The target is a thiol-disulfide isomerase/thioredoxin from Flavobacteriaceae: MMRYSFLIGIVFLMISCKKRVETQFSELALKETLVSIKGDTLQFNQVLKKYQGKKTLIDVWATWCGDCIKGMPKIVDLQKKYPNVNYLFISIDESLEDLQKGVKKYEVKGEHYLLPSKWEGDFSKFLDLSWIPRYLAIDEQGKILVFNEVDANAKEIQNALK

The starting binder is a nanobody, numbered sequentially along its chain: QVKLEESGGGLVQAGGSLRLSCAASGRTSDISAMGWFRQTPGKERELVAAIYGSGGYTHYADSVKGRFTISRDNAKSTVYLQMNSLKPEDTAVYYCAAREPLRRGNYWGPGTQVTVSS

Here is the predicted structure of the unmutated complex.
Amino acid sequence: MMRYSFLIGIVFLMISCKKRVETQFSELALKETLVSIKGDTLQFNQVLKKYQGKKTLIDVWATWCGDCIKGMPKIVDLQKKYPNVNYLFISIDESLEDLQKGVKKYEVKGEHYLLPSKWEGDFSKFLDLSWIPRYLAIDEQGKILVFNEVDANAKEIQNALK
Amino acid sequence: QVKLEESGGGLVQAGGSLRLSCAASGRTSDISAMGWFRQTPGKERELVAAIYGSGGYTHYADSVKGRFTISRDNAKSTVYLQMNSLKPEDTAVYYCAAREPLRRGNYWGPGTQVTVSS
Repeated sequence: MMRYSFLIGIVFLMISCKKRVETQFSELALKETLVSIKGDTLQFNQVLKKYQGKKTLIDVWATWCGDCIKGMPKIVDLQKKYPNVNYLFISIDESLEDLQKGVKKYEVKGEHYLLPSKWEGDFSKFLDLSWIPRYLAIDEQGKILVFNEVDANAKEIQNALK
Repeated sequence: QVKLEESGGGLVQAGGSLRLSCAASGRTSDISAMGWFRQTPGKERELVAAIYGSGGYTHYADSVKGRFTISRDNAKSTVYLQMNSLKPEDTAVYYCAAREPLRRGNYWGPGTQVTVSS
């Protein structure tokens, strides 16, 4: 029993800042229900399959989220720089109507889906979703390259989308 | 720069209530969201409740829904957490957090202990 309380305290502070990282979506997250902008219901794995073969940037957002809207110019810059990347927007808005209005109002280009479970479904639990915007980047085979980012200009996002 | 200070923590019996306050000072005009996180020893900090904008949208963890209420007094730059029907599992250090747009990480308060006895 040779442990210094001060050293243990320092280690706990470092551990308390540690963030979970995942490289693959869980089965439960993959089965999450999404609703397309046209109103069709499908699972998240079906959406990923549609865009297989290209890198994908996932932006978890909402039309009421000021930080999300302020970040859109950075997404537009990425779309210009990496036009062969899929830009997948997953919205936690209250309704499909709210999403449709917001996409039109803010002129958000990309693939749009509503997440009806919002904060509480298997997808959001897998992400440990606490704030939005939340960015993920995945490779051409569906492997998660960036699990948790809040700034589209982050070096990890840029590196993943090259 | 933003400074956050929590108050209102303490010891309470199960079934009781506490009200936490978090006062923000400094460059508070850049703050887009505020919230409460909690942490027990050996576990990661978890979100309890968040309030976005000038108080228009709120979000709660499943474990506190219906028991906790987050609110904001914009004139005082203060966020509150009303905690009702407290349970022993609510025992934790509660941290106020504030989000600045596009900033990596949060501003954090020093935390306040909430202890719920059975």

The site spans target loops carrying W64, W119, S130, W131, I132 and V150, and a helix carrying D67 and K70. All structures and outcomes here come from calculation, with no affinity measured. Each mutant is compared with the baseline, the best design up to that point.

Binder Y57, in CDR2, rests against target W64 and hydrogen-bonds to W119. What does Y57S do?

Predicted affinity decreases, and the model cannot place the binder reliably. Serine keeps a hydroxyl but is probably too short to reach either tryptophan.

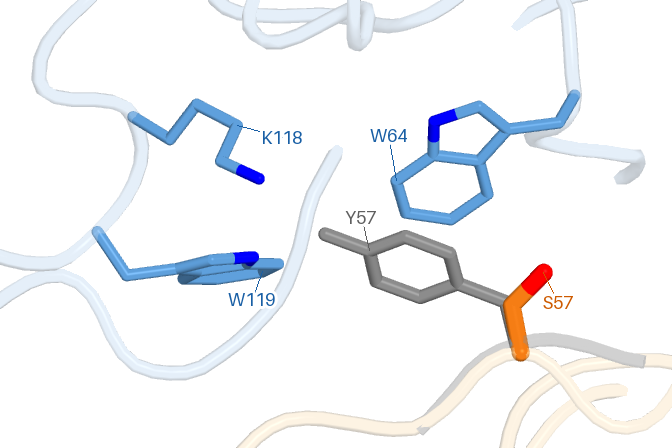
Y57S is shown near target W64, K118 and W119, with the old side chain gray, the new one orange and target residues blue. Throughout, dashed lines are the polar contacts of just the one model drawn; the text counts only contacts that most of the models share.

In CDR3, binder P101 lies against target D67 and K70. How does P101N fare?

Predicted affinity is essentially unchanged, so the baseline stays. Asparagine touches D67 but not K70, suggesting that proline's contact with the lysine adds little.

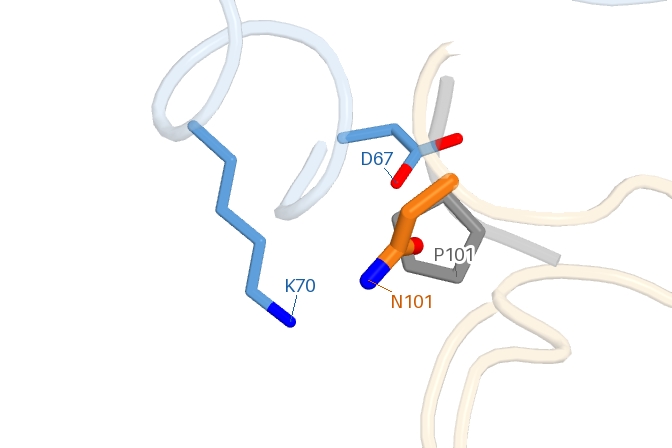
P101N is shown beside target D67 and K70.

What about A50Y/P101E, replacing both that proline and a CDR2 alanine that touches target W131?

The pair is disfavored by the calculation, and its pose is uncertain. Tyrosine may crowd W131, or glutamate may repel D67; neither swap is tested alone.

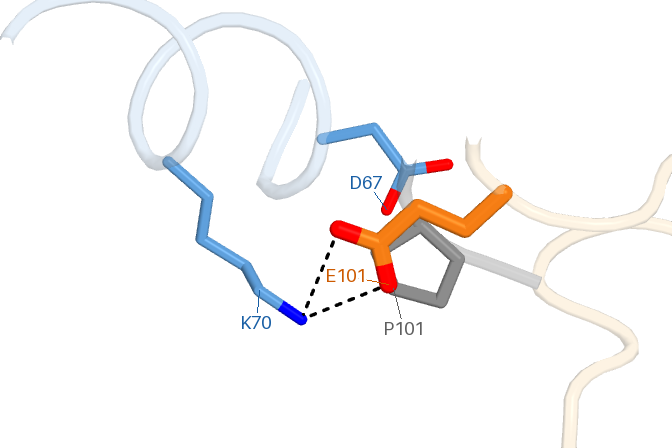
P101E appears with target D67 and K70.

Can Y57K stand in for the binder tyrosine that contacts target W64 and W119?

Predicted affinity decreases, with no dependable pose. Lysine has length, but seems a poor substitute for a rigid ring with a hydrogen-bonding tip.

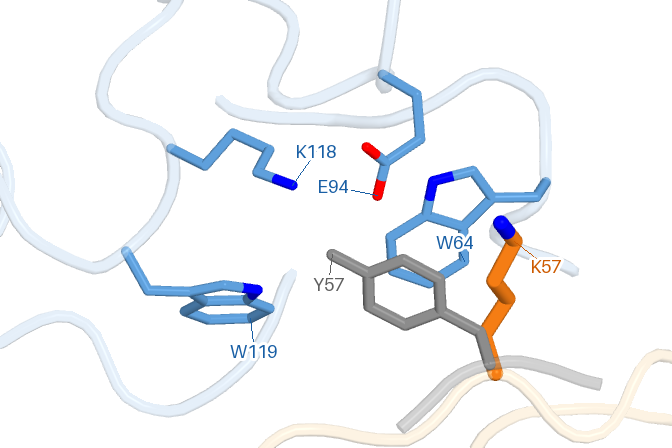
Y57K is drawn among target W64, E94, K118 and W119.

Binder N106, in CDR3, touches target W131 and hydrogen-bonds to it. What follows from N106F?

Predicted affinity increases, and this mutant becomes the baseline. F106 packs against both W131 and V150, and that nonpolar contact probably outweighs the lost hydrogen bond. The pose also shifts: binder R99 bonds to the target's V150 backbone and the P101 backbone to K74, while R104 loses its salt bridge to E149.

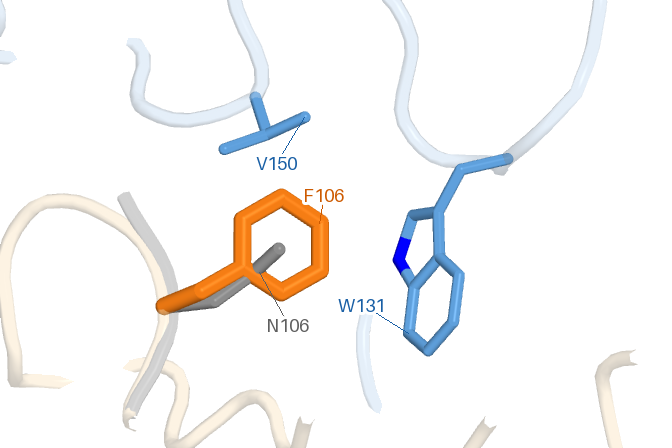
N106F is shown with target W131 and V150, the old binder laid onto the new pose.

Binder H59, in CDR2, sits against target W119 and S130. How is H59Y received?

It is strongly disfavored by the calculation, and no convincing pose emerges. The longer tyrosine may not fit the space that histidine occupies.

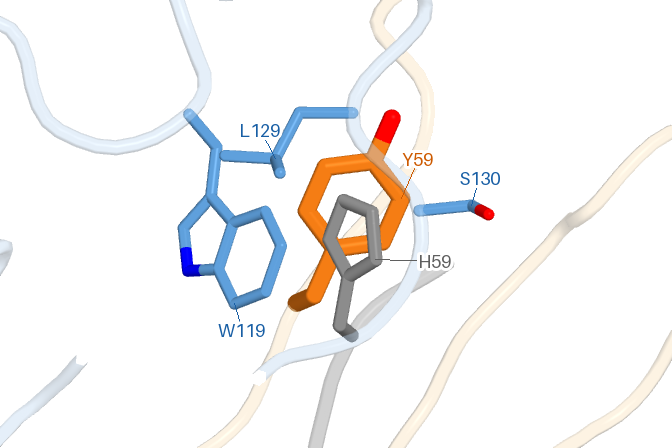
H59Y appears near target W119, L129 and S130.

Also in CDR2, Y52 contacts target W64, C65 and I132 and hydrogen-bonds to the I132 backbone. What happens with Y52M?

Predicted affinity decreases sharply, leaving the binder's placement in doubt. Methionine is hydrophobic but lacks the ring and hydroxyl that apparently anchor this position.

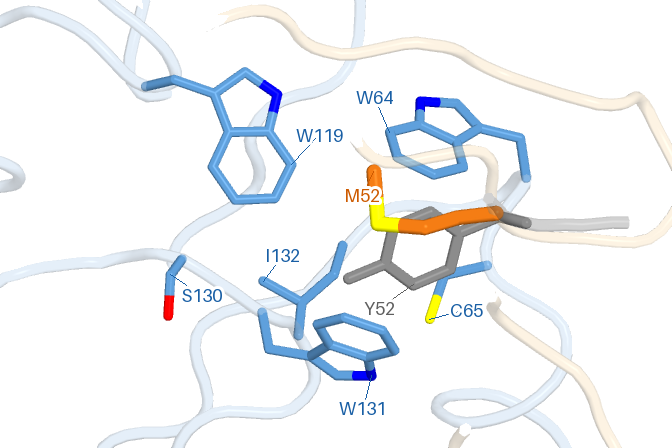
Y52M is drawn with target W64, C65, W119, S130, W131 and I132.

Y52R/P101N replaces the same tyrosine along with the proline, which touches target D67 and K70 and now bonds to K74 through its backbone. What is the result?

The calculation heavily disfavors it and settles on no reliable pose. Losing Y52 is the likelier cause, since P101N was neutral, though on an earlier baseline.

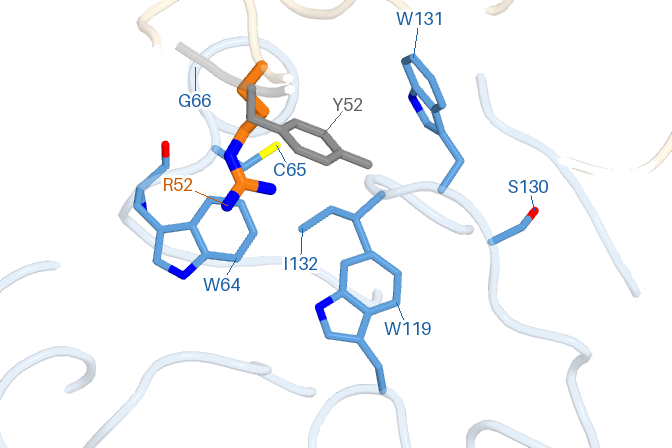
Y52R is shown amid target W64, C65, G66, W119, S130, W131 and I132.

In CDR1, binder A33 touches target W131. What does A33Q bring?

Predicted affinity decreases. Yet glutamine keeps the W131 contact, reaches D67 and bonds to the I132 backbone, while binder Y52 trades target C65 for W119. These contacts do not explain the loss, though burying a larger polar group may be costly.

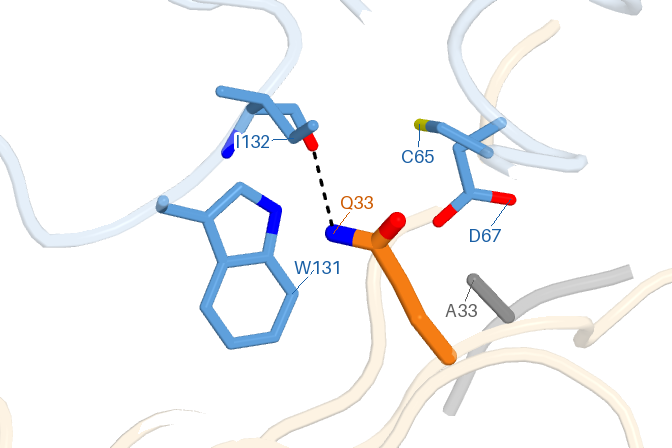
A33Q appears with target C65, D67, W131 and I132.

Binder I31, also in CDR1, has no consistent contact with the target. How does I31T compare?

Predicted affinity increases greatly, making this the new baseline. Threonine only grazes target K70, but binder S29 now hydrogen-bonds to K70 and the A33 backbone to D67. The smaller, polar residue may let CDR1 settle against the charged helix.

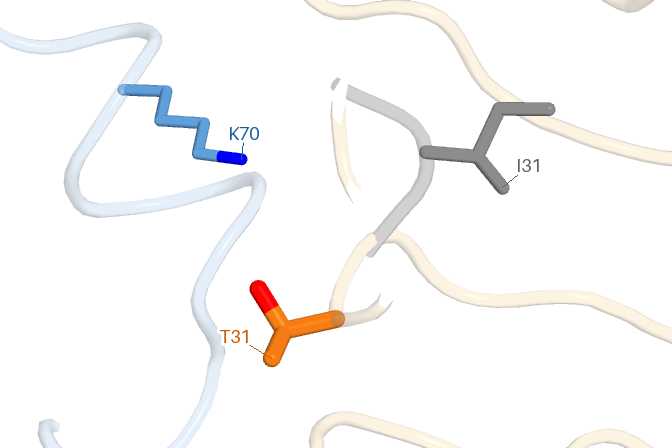
I31T is shown beside target K70, the old binder laid onto the new pose.

Binder Y52 now lies against target W64, W119 and I132, still bonded to the I132 backbone. What does Y52D do?

It is strongly disfavored by the calculation, with no trustworthy pose. Aspartate is short and charged, presumably a poor match for these nonpolar neighbors.

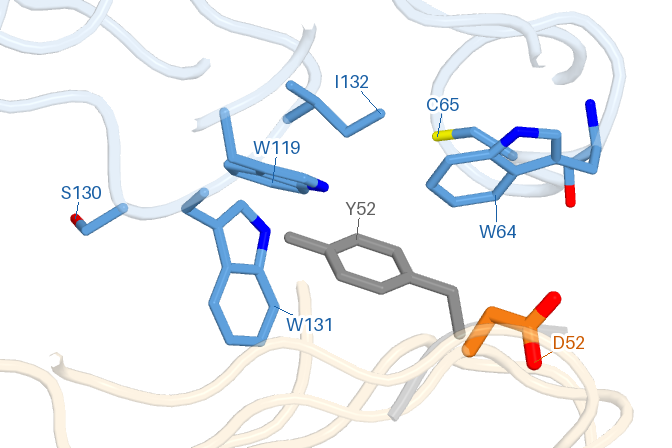
Y52D is drawn with target W64, C65, W119, S130, W131 and I132.

In CDR1, binder S32 hydrogen-bonds to target D67, and G35 just brushes W131. What comes of S32Q/G35R?

Predicted affinity decreases steeply, and the pose becomes uncertain. Both swaps add bulk, and either could disrupt the fit.

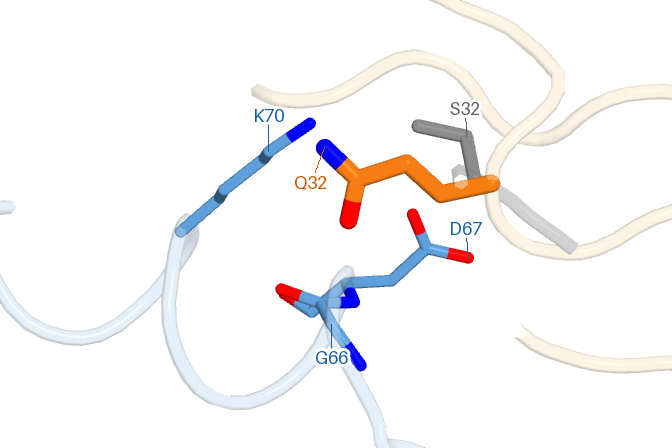
S32Q appears near target G66, D67 and K70.

How does S29R fare, at the CDR1 serine that hydrogen-bonds to target K70?

The calculation strongly disfavors it and cannot position the binder with confidence. Arginine likely forfeits that bond while bringing a positive charge toward the lysine.

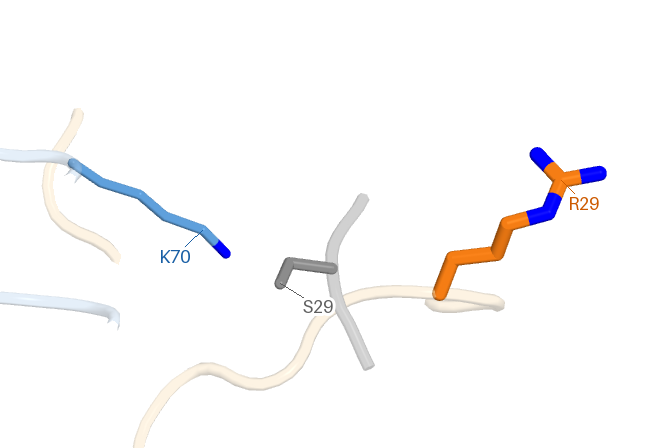
S29R is shown beside target K70.

Neither binder G55 in CDR2 nor L102 in CDR3 touches the target steadily. What about G55S/L102G?

The pair is favored by the calculation and becomes the baseline. S55 rests on target W64 and hydrogen-bonds to its backbone, while G102 makes no lasting contact. Binder Y57 regains its bond to W119, and framework E44 bonds to the target's R20 backbone. Serine offers the more visible explanation, but the swaps are not separated.

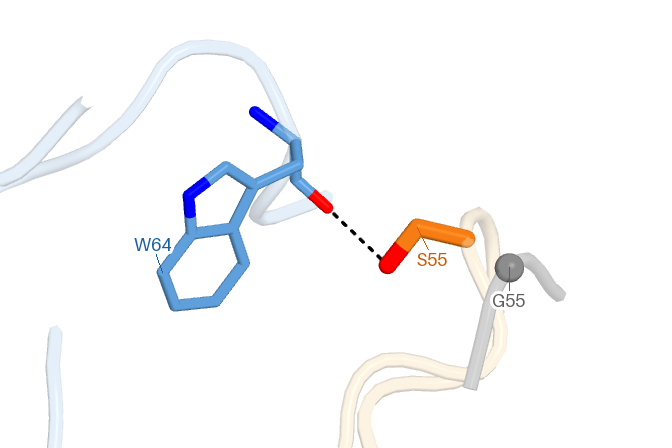
G55S is drawn with target W64.

Binder Y57 contacts target W64 and W119, and R104 in CDR3 lies against D151 and A154. What does Y57N/R104L do?

Predicted affinity decreases. N57 keeps the W64 contact without bonding to W119, and L104 keeps only D151. Hydrogen bonds from binder E44, S55 and G105 also disappear, so either swap may loosen the wider interface.

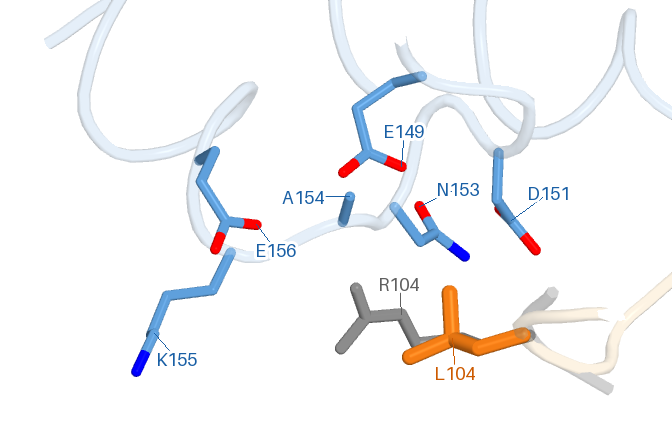
R104L appears among target E149, D151, N153, A154, K155 and E156.

Binder H59 now touches only target W119. How does H59I turn out?

There is a large decrease in predicted affinity, and no credible pose. Taken with H59Y, this suggests that histidine's compact, polar ring fits better than either a longer ring or a branched hydrocarbon.

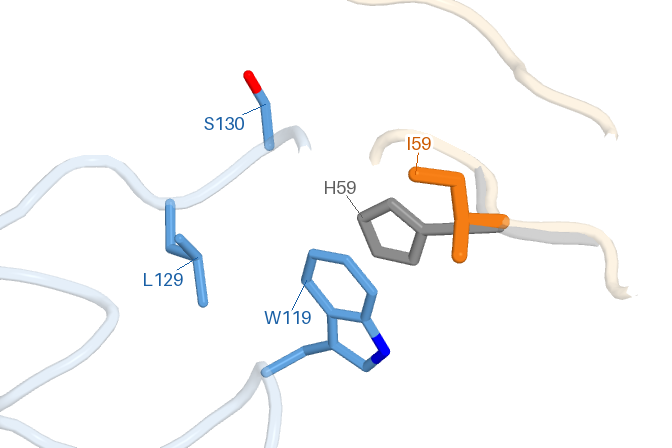
H59I is shown near target W119, L129 and S130.

Binder A33 touches target W131 and bonds to D67 through its backbone, while F106 lies on W131 and V150. What follows from A33L/F106H?

The mutant is heavily disfavored by the calculation, its placement unresolved. Leucine may be too large, as glutamine may have been, and histidine makes position 106 polar again. Either could be responsible.

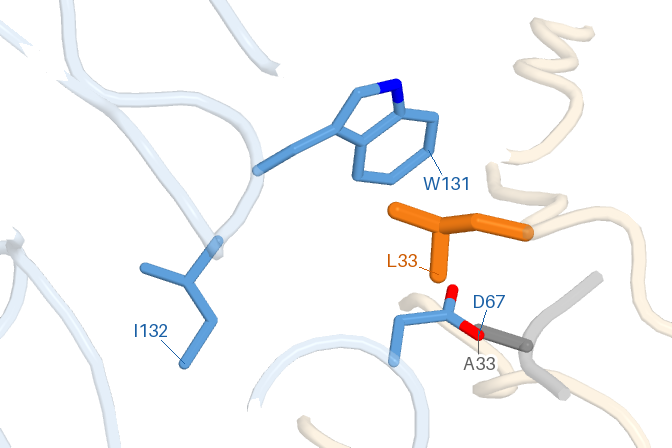
A33L is drawn with target D67, W131 and I132.

What about Y57F/F106V, changing the binder tyrosine at target W64 and W119 and the phenylalanine at W131 and V150?

Predicted affinity decreases greatly. F57 still meets W64 but has no hydroxyl for W119, and V106 scarcely reaches W131. Binder A50 loses its W131 contact and R99 its salt bridge to D151. Both swaps plausibly contribute.

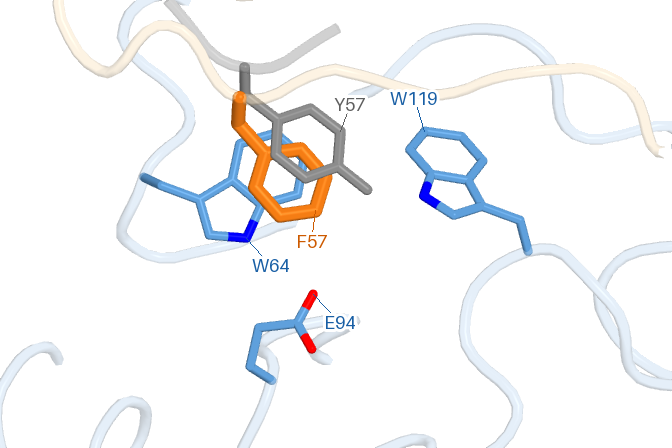
Y57F appears with target W64, E94 and W119.

The best design carries I31T/G55S/L102G/N106F and is strongly favored over the start by the calculation, with a confidently modelled interface: QVKLEESGGGLVQAGGSLRLSCAASGRTSDTSAMGWFRQTPGKERELVAAIYGSSGYTHYADSVKGRFTISRDNAKSTVYLQMNSLKPEDTAVYYCAAREPGRRGFYWGPGTQVTVSS

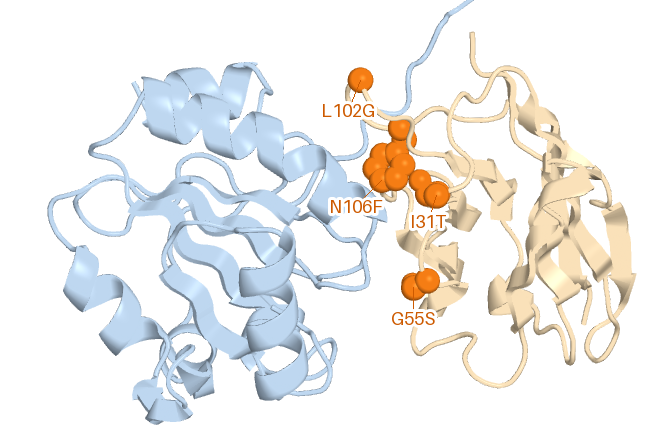
The whole final complex is shown, target pale blue and binder pale orange, with side chains that differ from the start as orange spheres.

The predictions favor a binder that surrounds the target's tryptophans. W131 is met by the small binder residues A33 and A50, framework F37 and L47, and R99 and F106, with phenylalanine at 106 also covering V150. Around target W64, W119 and I132, the preferred set is Y52, Y57 and H59, with both tyrosines packing and hydrogen-bonding. Serine at 55, favored together with glycine at 102, adds a bond to the W64 backbone.

Along the target helix, the predictions favor small hydroxyl-bearing side chains: binder S29 and T31 bond to K70 in the final model, and S32 to D67. Binder R99 and K65 form salt bridges with target D151 and E120, though neither position is varied. Position 101 tolerates asparagine in the starting design.

The calculation argues against replacing binder Y52, Y57 or H59, putting arginine at 29 or enlarging A33. Extra bulk at 32, 35 or 50 is also suspect, although those swaps appear only in pairs.